User: I want to learn what makes a nanobody suit one particular target. These are the sequences, target first.
Target, ParB: MARNEPVQIHEISVDEIYVPAPRRKTLKDAKVEELAEDILENGQLRPIQVRLGKDRYVLIEGYHRLQACMSLGEKIIEAYIVQAKKF
Starting nanobody: QVKLEESGGGLVQAGRSLRLSCAASEHFDSFEMMGWFRQAPGKERESVAVIDLIDSDKSYADSVKGRFTISRDNAKKTLYLQMNSLKPEDTAVYYCAARPILNLDEVSWGQGTQVTVSS

Here is the predicted structure of the unmutated complex.
Amino acid sequence: MARNEPVQIHEISVDEIYVPAPRRKTLKDAKVEELAEDILENGQLRPIQVRLGKDRYVLIEGYHRLQACMSLGEKIIEAYIVQAKKF
Amino acid sequence: QVKLEESGGGLVQAGRSLRLSCAASEHFDSFEMMGWFRQAPGKERESVAVIDLIDSDKSYADSVKGRFTISRDNAKKTLYLQMNSLKPEDTAVYYCAARPILNLDEVSWGQGTQVTVSS
């Protein structure tokens, strides 16, 4: 049974995505290479997750997919814009 | 586990000022958001002031706008709450809270500091 509420995929510029420093430290080069090969063969299979920040998007999930897309020269990436949990 | 330690509470007369401090065990680069919350006897804990540490954007409860100011000193790993023009209804235990960037489902809380405002 399909959901009634649509989940919207946005195409956003990689230049508008801020990656916080602790998340950048999780980078694994081998995983980026593997995902880049997968993207070339199959396309981007799953959107990343971002939230709105003040003047940019803030990366929530999908750092290796983001890096893989960028390594292939892509300027646009598919993303869900998620609402941060209330603090 | 992140440790947060509040200080600066006490008994003050209405109209006076206090500054609360919250010392963190981790560098603020590790946090997405920090804030001050308060709980009066018999009431639920409520948000007072919050800062988005990524964008330095600040928000306040309506009841404290124009009177309270949240600020930070990254080098000292300390969050502040400047409380001016205090009112008896500001009486509460004040808590410091932080949400880590790498685990947005977990919020760390301090033990609280009592603020009592007498008329």
Which part of the target matters here?

Model: The target is the chromosome partitioning protein ParB from Alphaproteobacteria, possibly a single domain of it. The site combines helix residues Pro22, Arg23, Lys25 and Thr26, strand residues Arg51, Leu52, Val58 and Ile60, and loop residues Tyr18, Pro20, Gly53, Lys54, Arg56, Ala84, Lys85, Lys86 and Phe87. It is rich in positive charge, with greasy patches between. All structures and binding effects described here are computed by a prediction model, not measured in a laboratory. Numbering simply runs along each chain. For the starting nanobody, the model does not settle on one way of docking, so its contacts cannot be named reliably.

User: Take that design as the parent. What does Met33→Leu do in CDR1?

Model: Met33 has no dependable contact to report. The variant ranks about the same, so the parent stays. Leu33 gets no settled placement either. Both side chains are hydrophobic and similar in size, which may be why little changes.

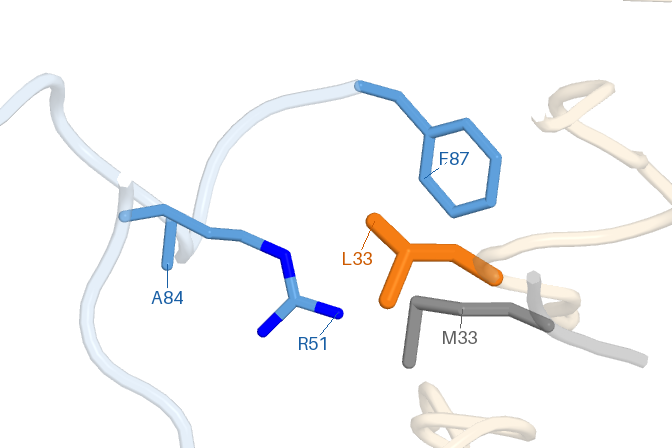
Met33→Leu in CDR1, with the old side chain gray, the new one orange, and target residues Arg51, Ala84 and Phe87 blue. The close-ups each come from a single predicted structure, whose polar contacts are dashed; the text goes by what most predictions agree on, which may be fewer bonds.

User: And Asp55→Pro, in CDR2?

Model: Asp55 is an acid whose partners are still undefined in the parent. This variant ranks worse and is dropped. The docking remains uncertain, so no contact explains the drop. One inference is that losing a negative charge hurts opposite so many arginines and lysines.

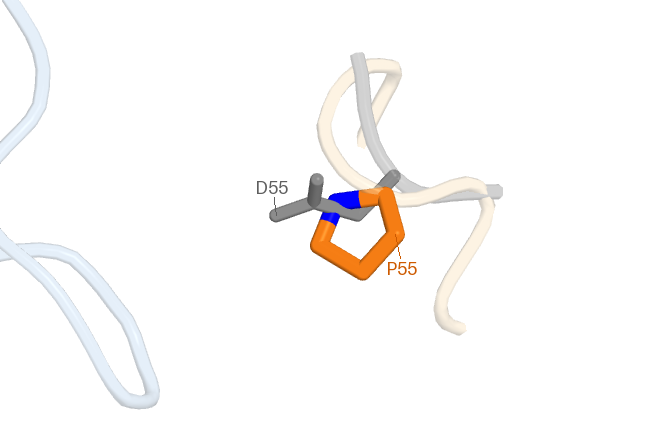
Asp55→Pro in CDR2, with the old binder laid onto the new pose and no target residue close enough to be drawn.

User: Next is CDR3. What about Leu102→Ile?

Model: Leu102 also lacks a trustworthy contact at this stage. The substitution ranks level with the parent, which is kept, and Ile102 is no better defined. The two side chains are isomers, equally greasy, so a small effect is unsurprising.

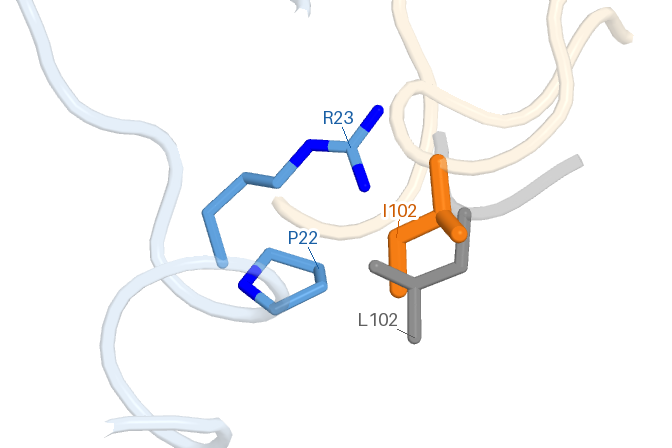
Leu102→Ile in CDR3, beside target residues Pro22 and Arg23.

User: What if its neighbor changes, Ile101→Thr?

Model: Ile101 is hydrophobic, with its partners unresolved in the parent. The variant ranks worse, and the parent is unchanged. Thr101 has no reliable contacts to compare, but it is smaller and more polar, so a loss of greasy surface is a plausible cause.

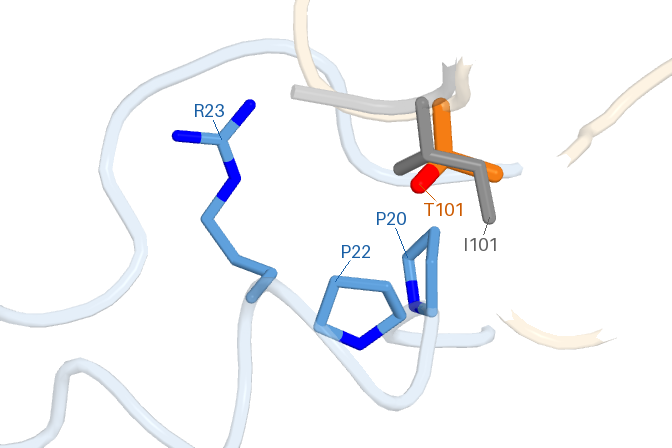
Ile101→Thr in CDR3, beside target residues Pro20, Pro22 and Arg23.

User: And Ile101→Met at the same position?

Model: The starting point is the same Ile101, with no firm contact. Here the variant ranks about equal to the parent, which stays in place. The model is still undecided about the pose. Methionine keeps the side chain hydrophobic, which threonine does not do as well, and that may account for the difference between the two.

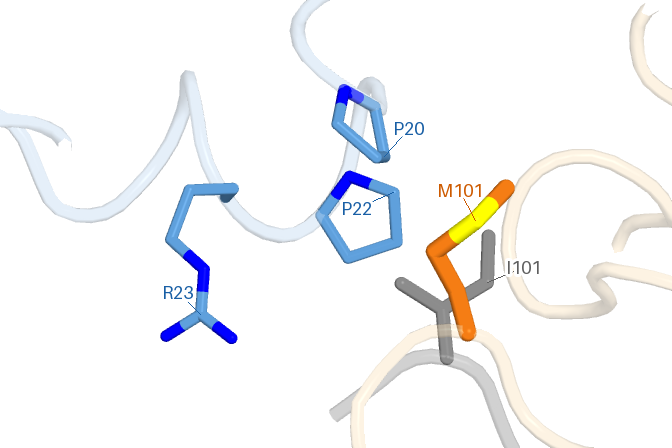
Ile101→Met in CDR3, beside target residues Pro20, Pro22 and Arg23.

User: Now four substitutions together: Met34→Ile in CDR1, Val50→Asp in CDR2, and Arg99→Trp and Val107→Leu in CDR3.

Model: None of the four old residues has a defined contact. The combined variant ranks worse and is set aside. The new residues have no settled contacts either, and since the four move together, the drop cannot be pinned on any one of them.

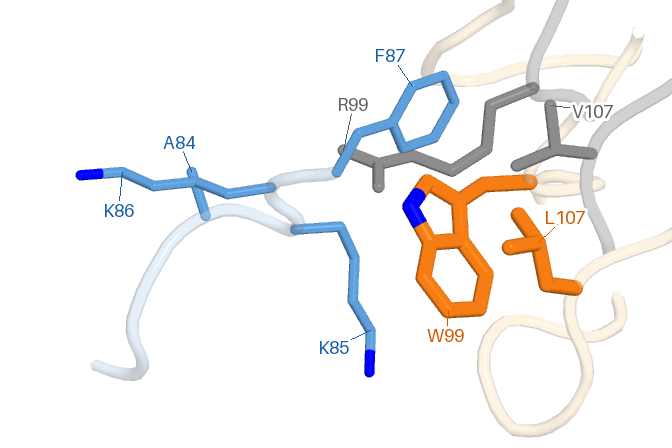
Arg99→Trp and Val107→Leu in CDR3, beside target residues Ala84, Lys85, Lys86 and Phe87.

User: What about Val107→Ile alone?

Model: Val107, near the end of CDR3, has no assured partner in the parent. The variant ranks better and becomes the new parent. The model now commits to a pose, in which Ile107 rests against the target's Phe87. Isoleucine offers slightly more hydrophobic surface, which may help, though the change is small.

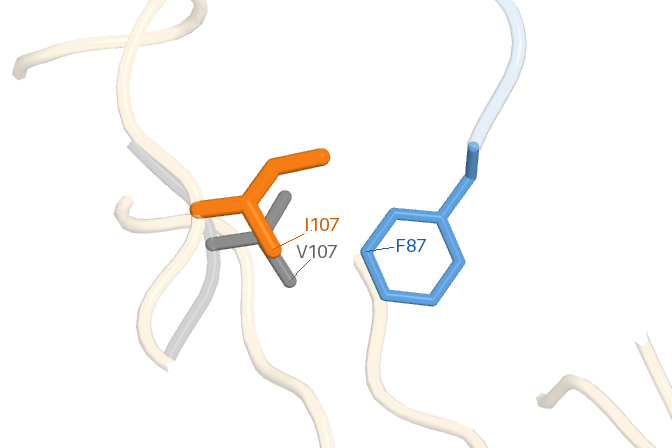
Val107→Ile in CDR3, beside target residue Phe87.

User: With that as the parent, try three CDR1 substitutions: Ser30→Glu, Glu32→Tyr and Met33→Asn.

Model: In the parent, Ser30 only grazes Pro22, Glu32 forms a salt bridge with Arg51, and Met33 lies against Phe87. The triple variant ranks better and is carried forward. Tyr32 gives up the salt bridge but hydrogen-bonds to Arg51 and to the backbone of Lys85, while covering Arg51, Ile60 and Lys85. Asn33 stays against Phe87 and adds its own hydrogen bond to the Lys85 backbone. Glu30 still makes only slight contact with Pro22. Elsewhere, the binder's Ala97 gains contact with Phe87 and Arg99 loses a hydrogen bond to the Lys85 backbone. Tyrosine's mix of aromatic surface and polarity plausibly suits this spot, but the three effects are not separated.

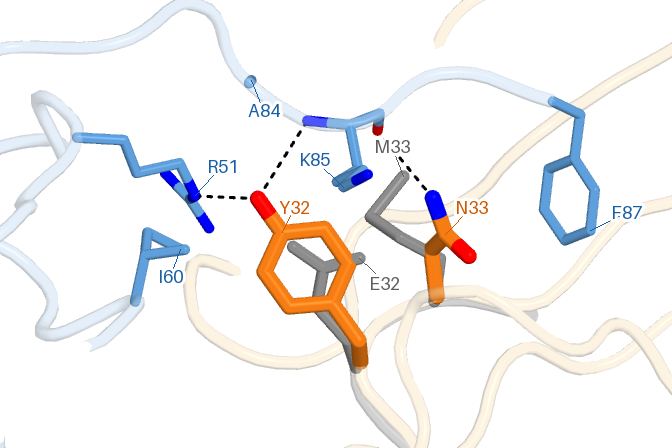
Glu32→Tyr and Met33→Asn in CDR1, beside target residues Arg51, Ile60, Ala84, Lys85 and Phe87.

User: Another triple: Val50→Lys and Ile54→Ser in CDR2, with Ile107→Phe in CDR3.

Model: Val50 and Ile107 both press on Phe87. Ile54 sits among Tyr18, Pro20 and Val58, and its backbone hydrogen-bonds to Arg56. The variant ranks far worse, so the parent remains. The model no longer finds a dependable pose. Two greasy residues become charged or polar, which probably weakens the hydrophobic contact, but the share of each substitution is unknown.

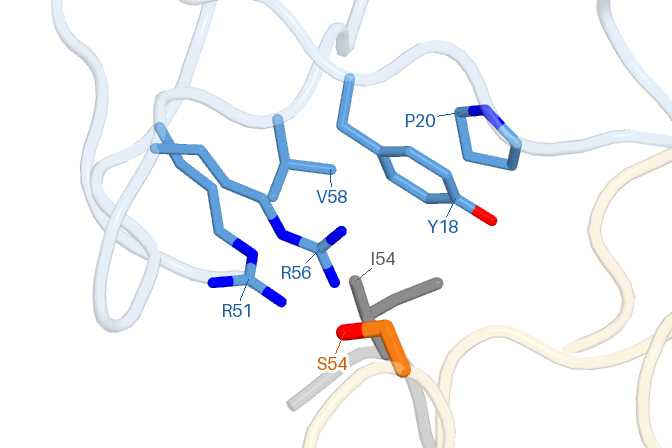
Ile54→Ser in CDR2, with the variant laid onto the earlier design's pose, beside target residues Tyr18, Pro20, Arg51, Arg56 and Val58.

User: What about Asp57→Trp, also in CDR2?

Model: Asp57 forms a salt bridge with Lys54. Replacing it ranks better, and the variant becomes the parent. Trp57 loses that charge pairing but lies over Gly53 and Lys54. The likely gain is broad aromatic contact, which here seems to be worth more than the single salt bridge.

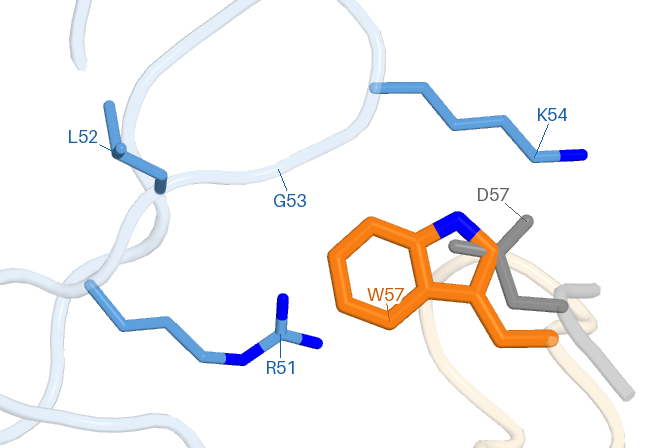
Asp57→Trp in CDR2, beside target residues Arg51, Leu52, Gly53 and Lys54.

User: Does Ile107→Val matter on this new parent?

Model: Ile107 sits against Phe87. Going back to valine ranks about the same, so the parent is kept as it is. Val107 still contacts Phe87. Either hydrophobic side chain seems to serve, and the earlier advantage of isoleucine does not show up as a loss on this background.

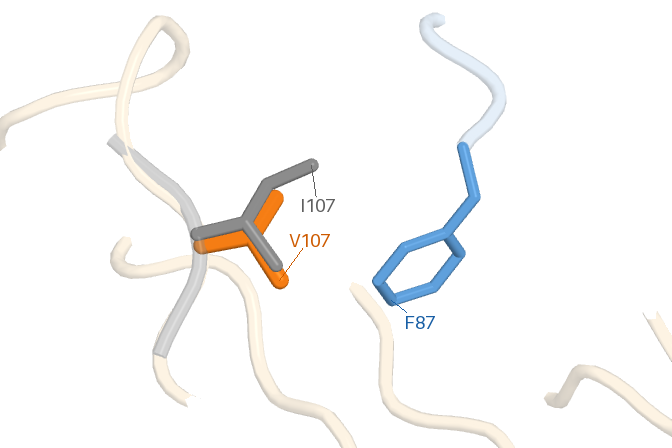
Ile107→Val in CDR3, beside target residue Phe87.

User: Back to CDR1, with Gly35→Tyr.

Model: Gly35 has no side chain and makes only slight contact with Phe87. The variant ranks far worse and is not kept. The predicted docking falls apart, leaving no contact to assign to Tyr35. A likely reason is size: a large ring now occupies a place where there was almost nothing.

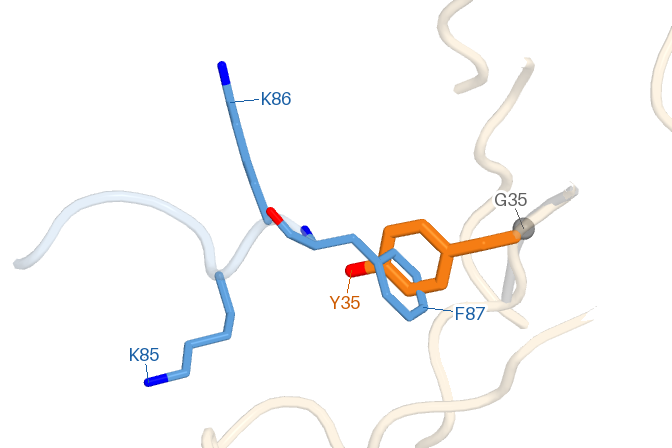
Gly35→Tyr in CDR1, with the variant laid onto the earlier design's pose, beside target residues Lys85, Lys86 and Phe87.

User: And Asp52→Tyr in CDR2?

Model: Asp52 makes a salt bridge with Arg51. This variant ranks far worse, leaving the parent in place. With Tyr52 the model loses confidence in the pose altogether. Tyrosine has no negative charge to offer Arg51, and that is the simplest explanation.

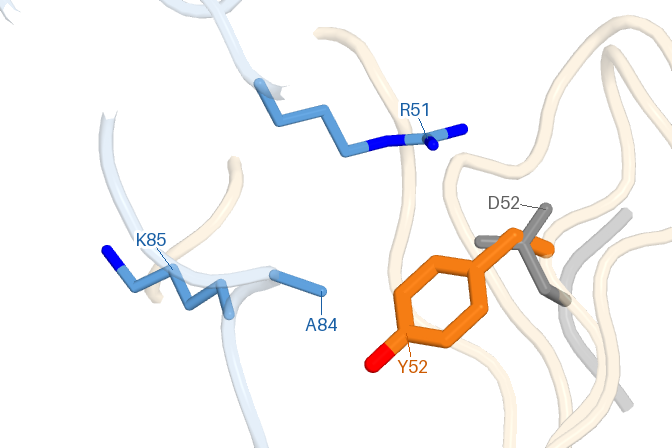
Asp52→Tyr in CDR2, beside target residues Arg51, Ala84 and Lys85.

User: What does Phe28→Leu do, at the start of CDR1?

Model: Phe28 has no lasting contact with the target. Even so, the variant ranks better and is the parent from here on. Leu28 does not reach the target either. The one gain is elsewhere, where the binder's Leu102 now meets Thr26. The contacts do not show how position 28 would cause this, so the reason stays open.

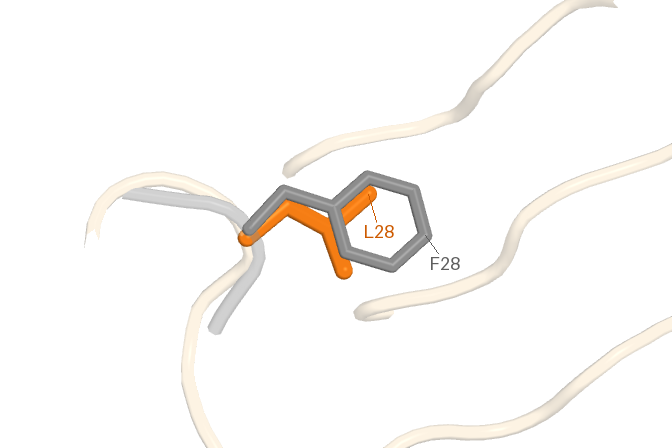
Phe28→Leu in CDR1, with no target residue close enough to be drawn.

User: Now Asp55→Glu, which keeps the charge.

Model: Asp55 bridges to both Arg51 and Arg56, touches Gly53 and Lys54, and hydrogen-bonds to the Lys54 backbone. The variant ranks far worse, and the parent stands. Glu55 keeps the Gly53 and Lys54 contacts and the backbone hydrogen bond, but both salt bridges are gone. Trp57 also loses Lys54, while Arg99 no longer sits near the like-charged Lys85. The longer side chain may place its charge less well here.

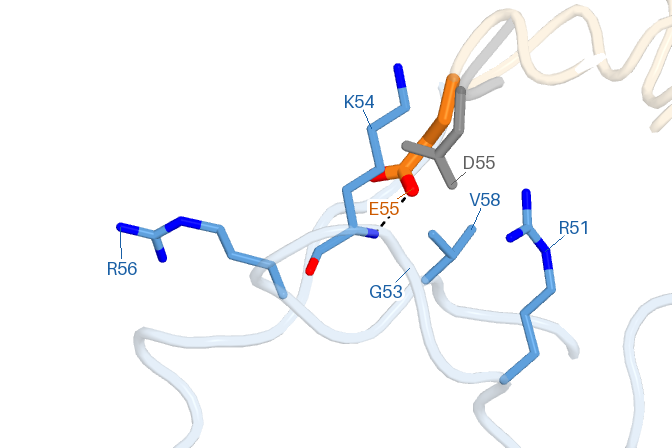
Asp55→Glu in CDR2, beside target residues Arg51, Gly53, Lys54, Arg56 and Val58.

User: What about Gly35→Arg?

Model: Gly35 again starts with just a light touch on Phe87. The substitution ranks far worse and is discarded. Arg35 does gain contact with Phe87, as does the binder's Arg99. In exchange, Tyr32 loses both its hydrogen bond to the Lys85 backbone and its packing on Lys85, and Val50 comes away from Phe87. As with tyrosine, bulk at position 35 probably disturbs its neighbors.

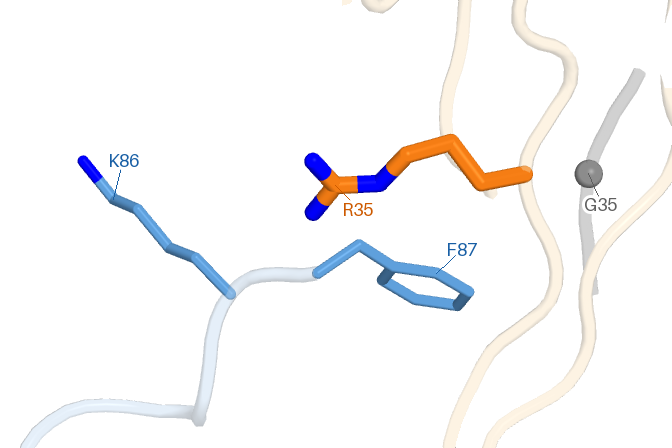
Gly35→Arg in CDR1, beside target residues Lys86 and Phe87.

User: And Asp52→Asn, a much gentler change than tyrosine?

Model: Asp52 still holds its salt bridge with Arg51. The variant ranks far worse, and the parent carries on. No trustworthy pose survives. Asparagine is close to aspartate in size but uncharged, so the negative charge itself appears to matter.

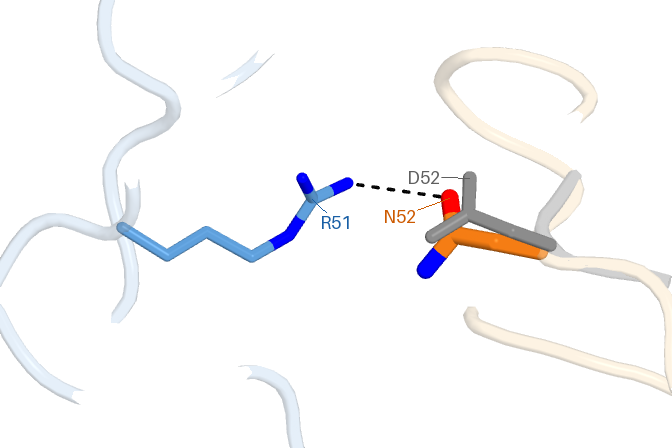
Asp52→Asn in CDR2, beside target residue Arg51.

User: Consider four at once: Gly35→Ala in CDR1, Asp55→Glu and Ser56→Gly in CDR2, and Pro100→Leu in CDR3.

Model: Gly35 grazes Phe87, and Asp55 has the salt bridges and Lys54 contacts already described. Ser56 and Pro100 have no steady contact with the target. The combination ranks better and replaces the parent. Ala35 now packs against Phe87. Glu55 keeps its salt bridge with Arg56 and its contact with Gly53, but loses Arg51 and Lys54. Gly56 and Leu100 still touch nothing steadily, and Arg99 is no longer in a like-charge clash with Lys85. Glu55 fares badly alone, so its companions must change the outcome, but which of them does so is unresolved.

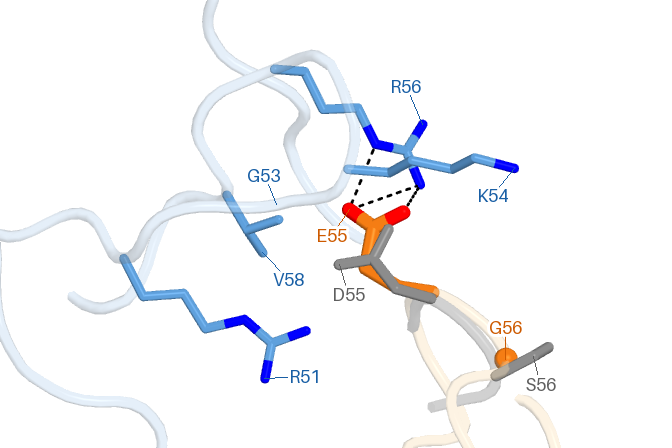
Asp55→Glu and Ser56→Gly in CDR2, beside target residues Arg51, Gly53, Lys54, Arg56 and Val58.

User: Which design is best overall?

Model: It is this latest parent, which ranks far better than the starting nanobody and has a confidently predicted interface.
Best design: QVKLEESGGGLVQAGRSLRLSCAASEHLDEFYNMAWFRQAPGKERESVAVIDLIEGWKSYADSVKGRFTISRDNAKKTLYLQMNSLKPEDTAVYYCAARLILNLDEISWGQGTQVTVSS

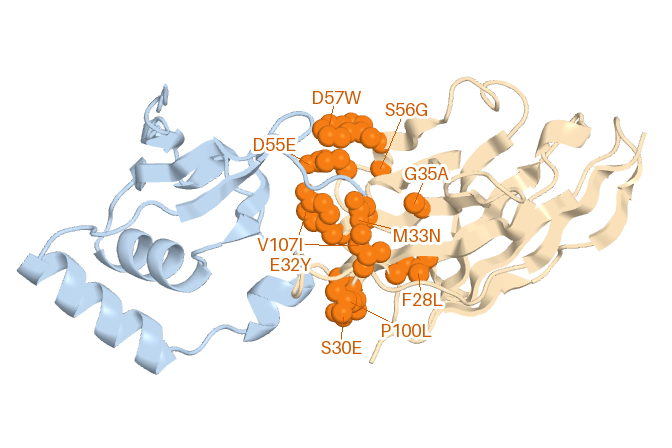
The whole final complex, with the target pale blue, the binder pale orange, and the side chains that differ from the start shown as orange spheres.

User: So what does this target want from a binder?

Model: The predictions favor a greasy center ringed by acids. At the center is the target's Phe87, met by the binder's Asn33, Ala35, Phe37, Val50, Ala97 and Ile107. Position 107 accepts valine or isoleucine. Position 35 calls for something very small: tyrosine and arginine both rank far worse, while alanine is accepted, though only seen alongside other substitutions.

Around that center, negative charge answers the target's arginines and lysines. Asp52 pairs with Arg51, and it is the clearest requirement, since neither tyrosine nor asparagine can stand in for it. Glu55 pairs with Arg56, Asp105 with Lys85, and Glu30 with Lys25. Position 55 favors an acid, but whether aspartate or glutamate is better depends on the residues around it.

Further hydrophobic contacts extend the site. Ile54 reaches Tyr18 and Val58, Ile101 meets Pro20 and Pro22, Leu102 covers Pro22, Arg23 and Thr26, and Leu104 lies on Ile60 and Lys85. At 101, methionine does as well as isoleucine, while threonine ranks worse. Tyr32 combines aromatic surface with hydrogen bonds to Arg51 and the Lys85 backbone, and Trp57 spreads over Gly53 and Lys54, so aromatic residues look useful at both places.

What the predictions advise against is removing the charge at 52, adding bulk at 35, or placing proline at 55. Putting polar or charged residues at 50 and 54 also looks risky, though those were only changed in combination. And Phe28→Leu is a reminder that a residue with no target contact can still shift the ranking, for reasons the contacts do not reveal.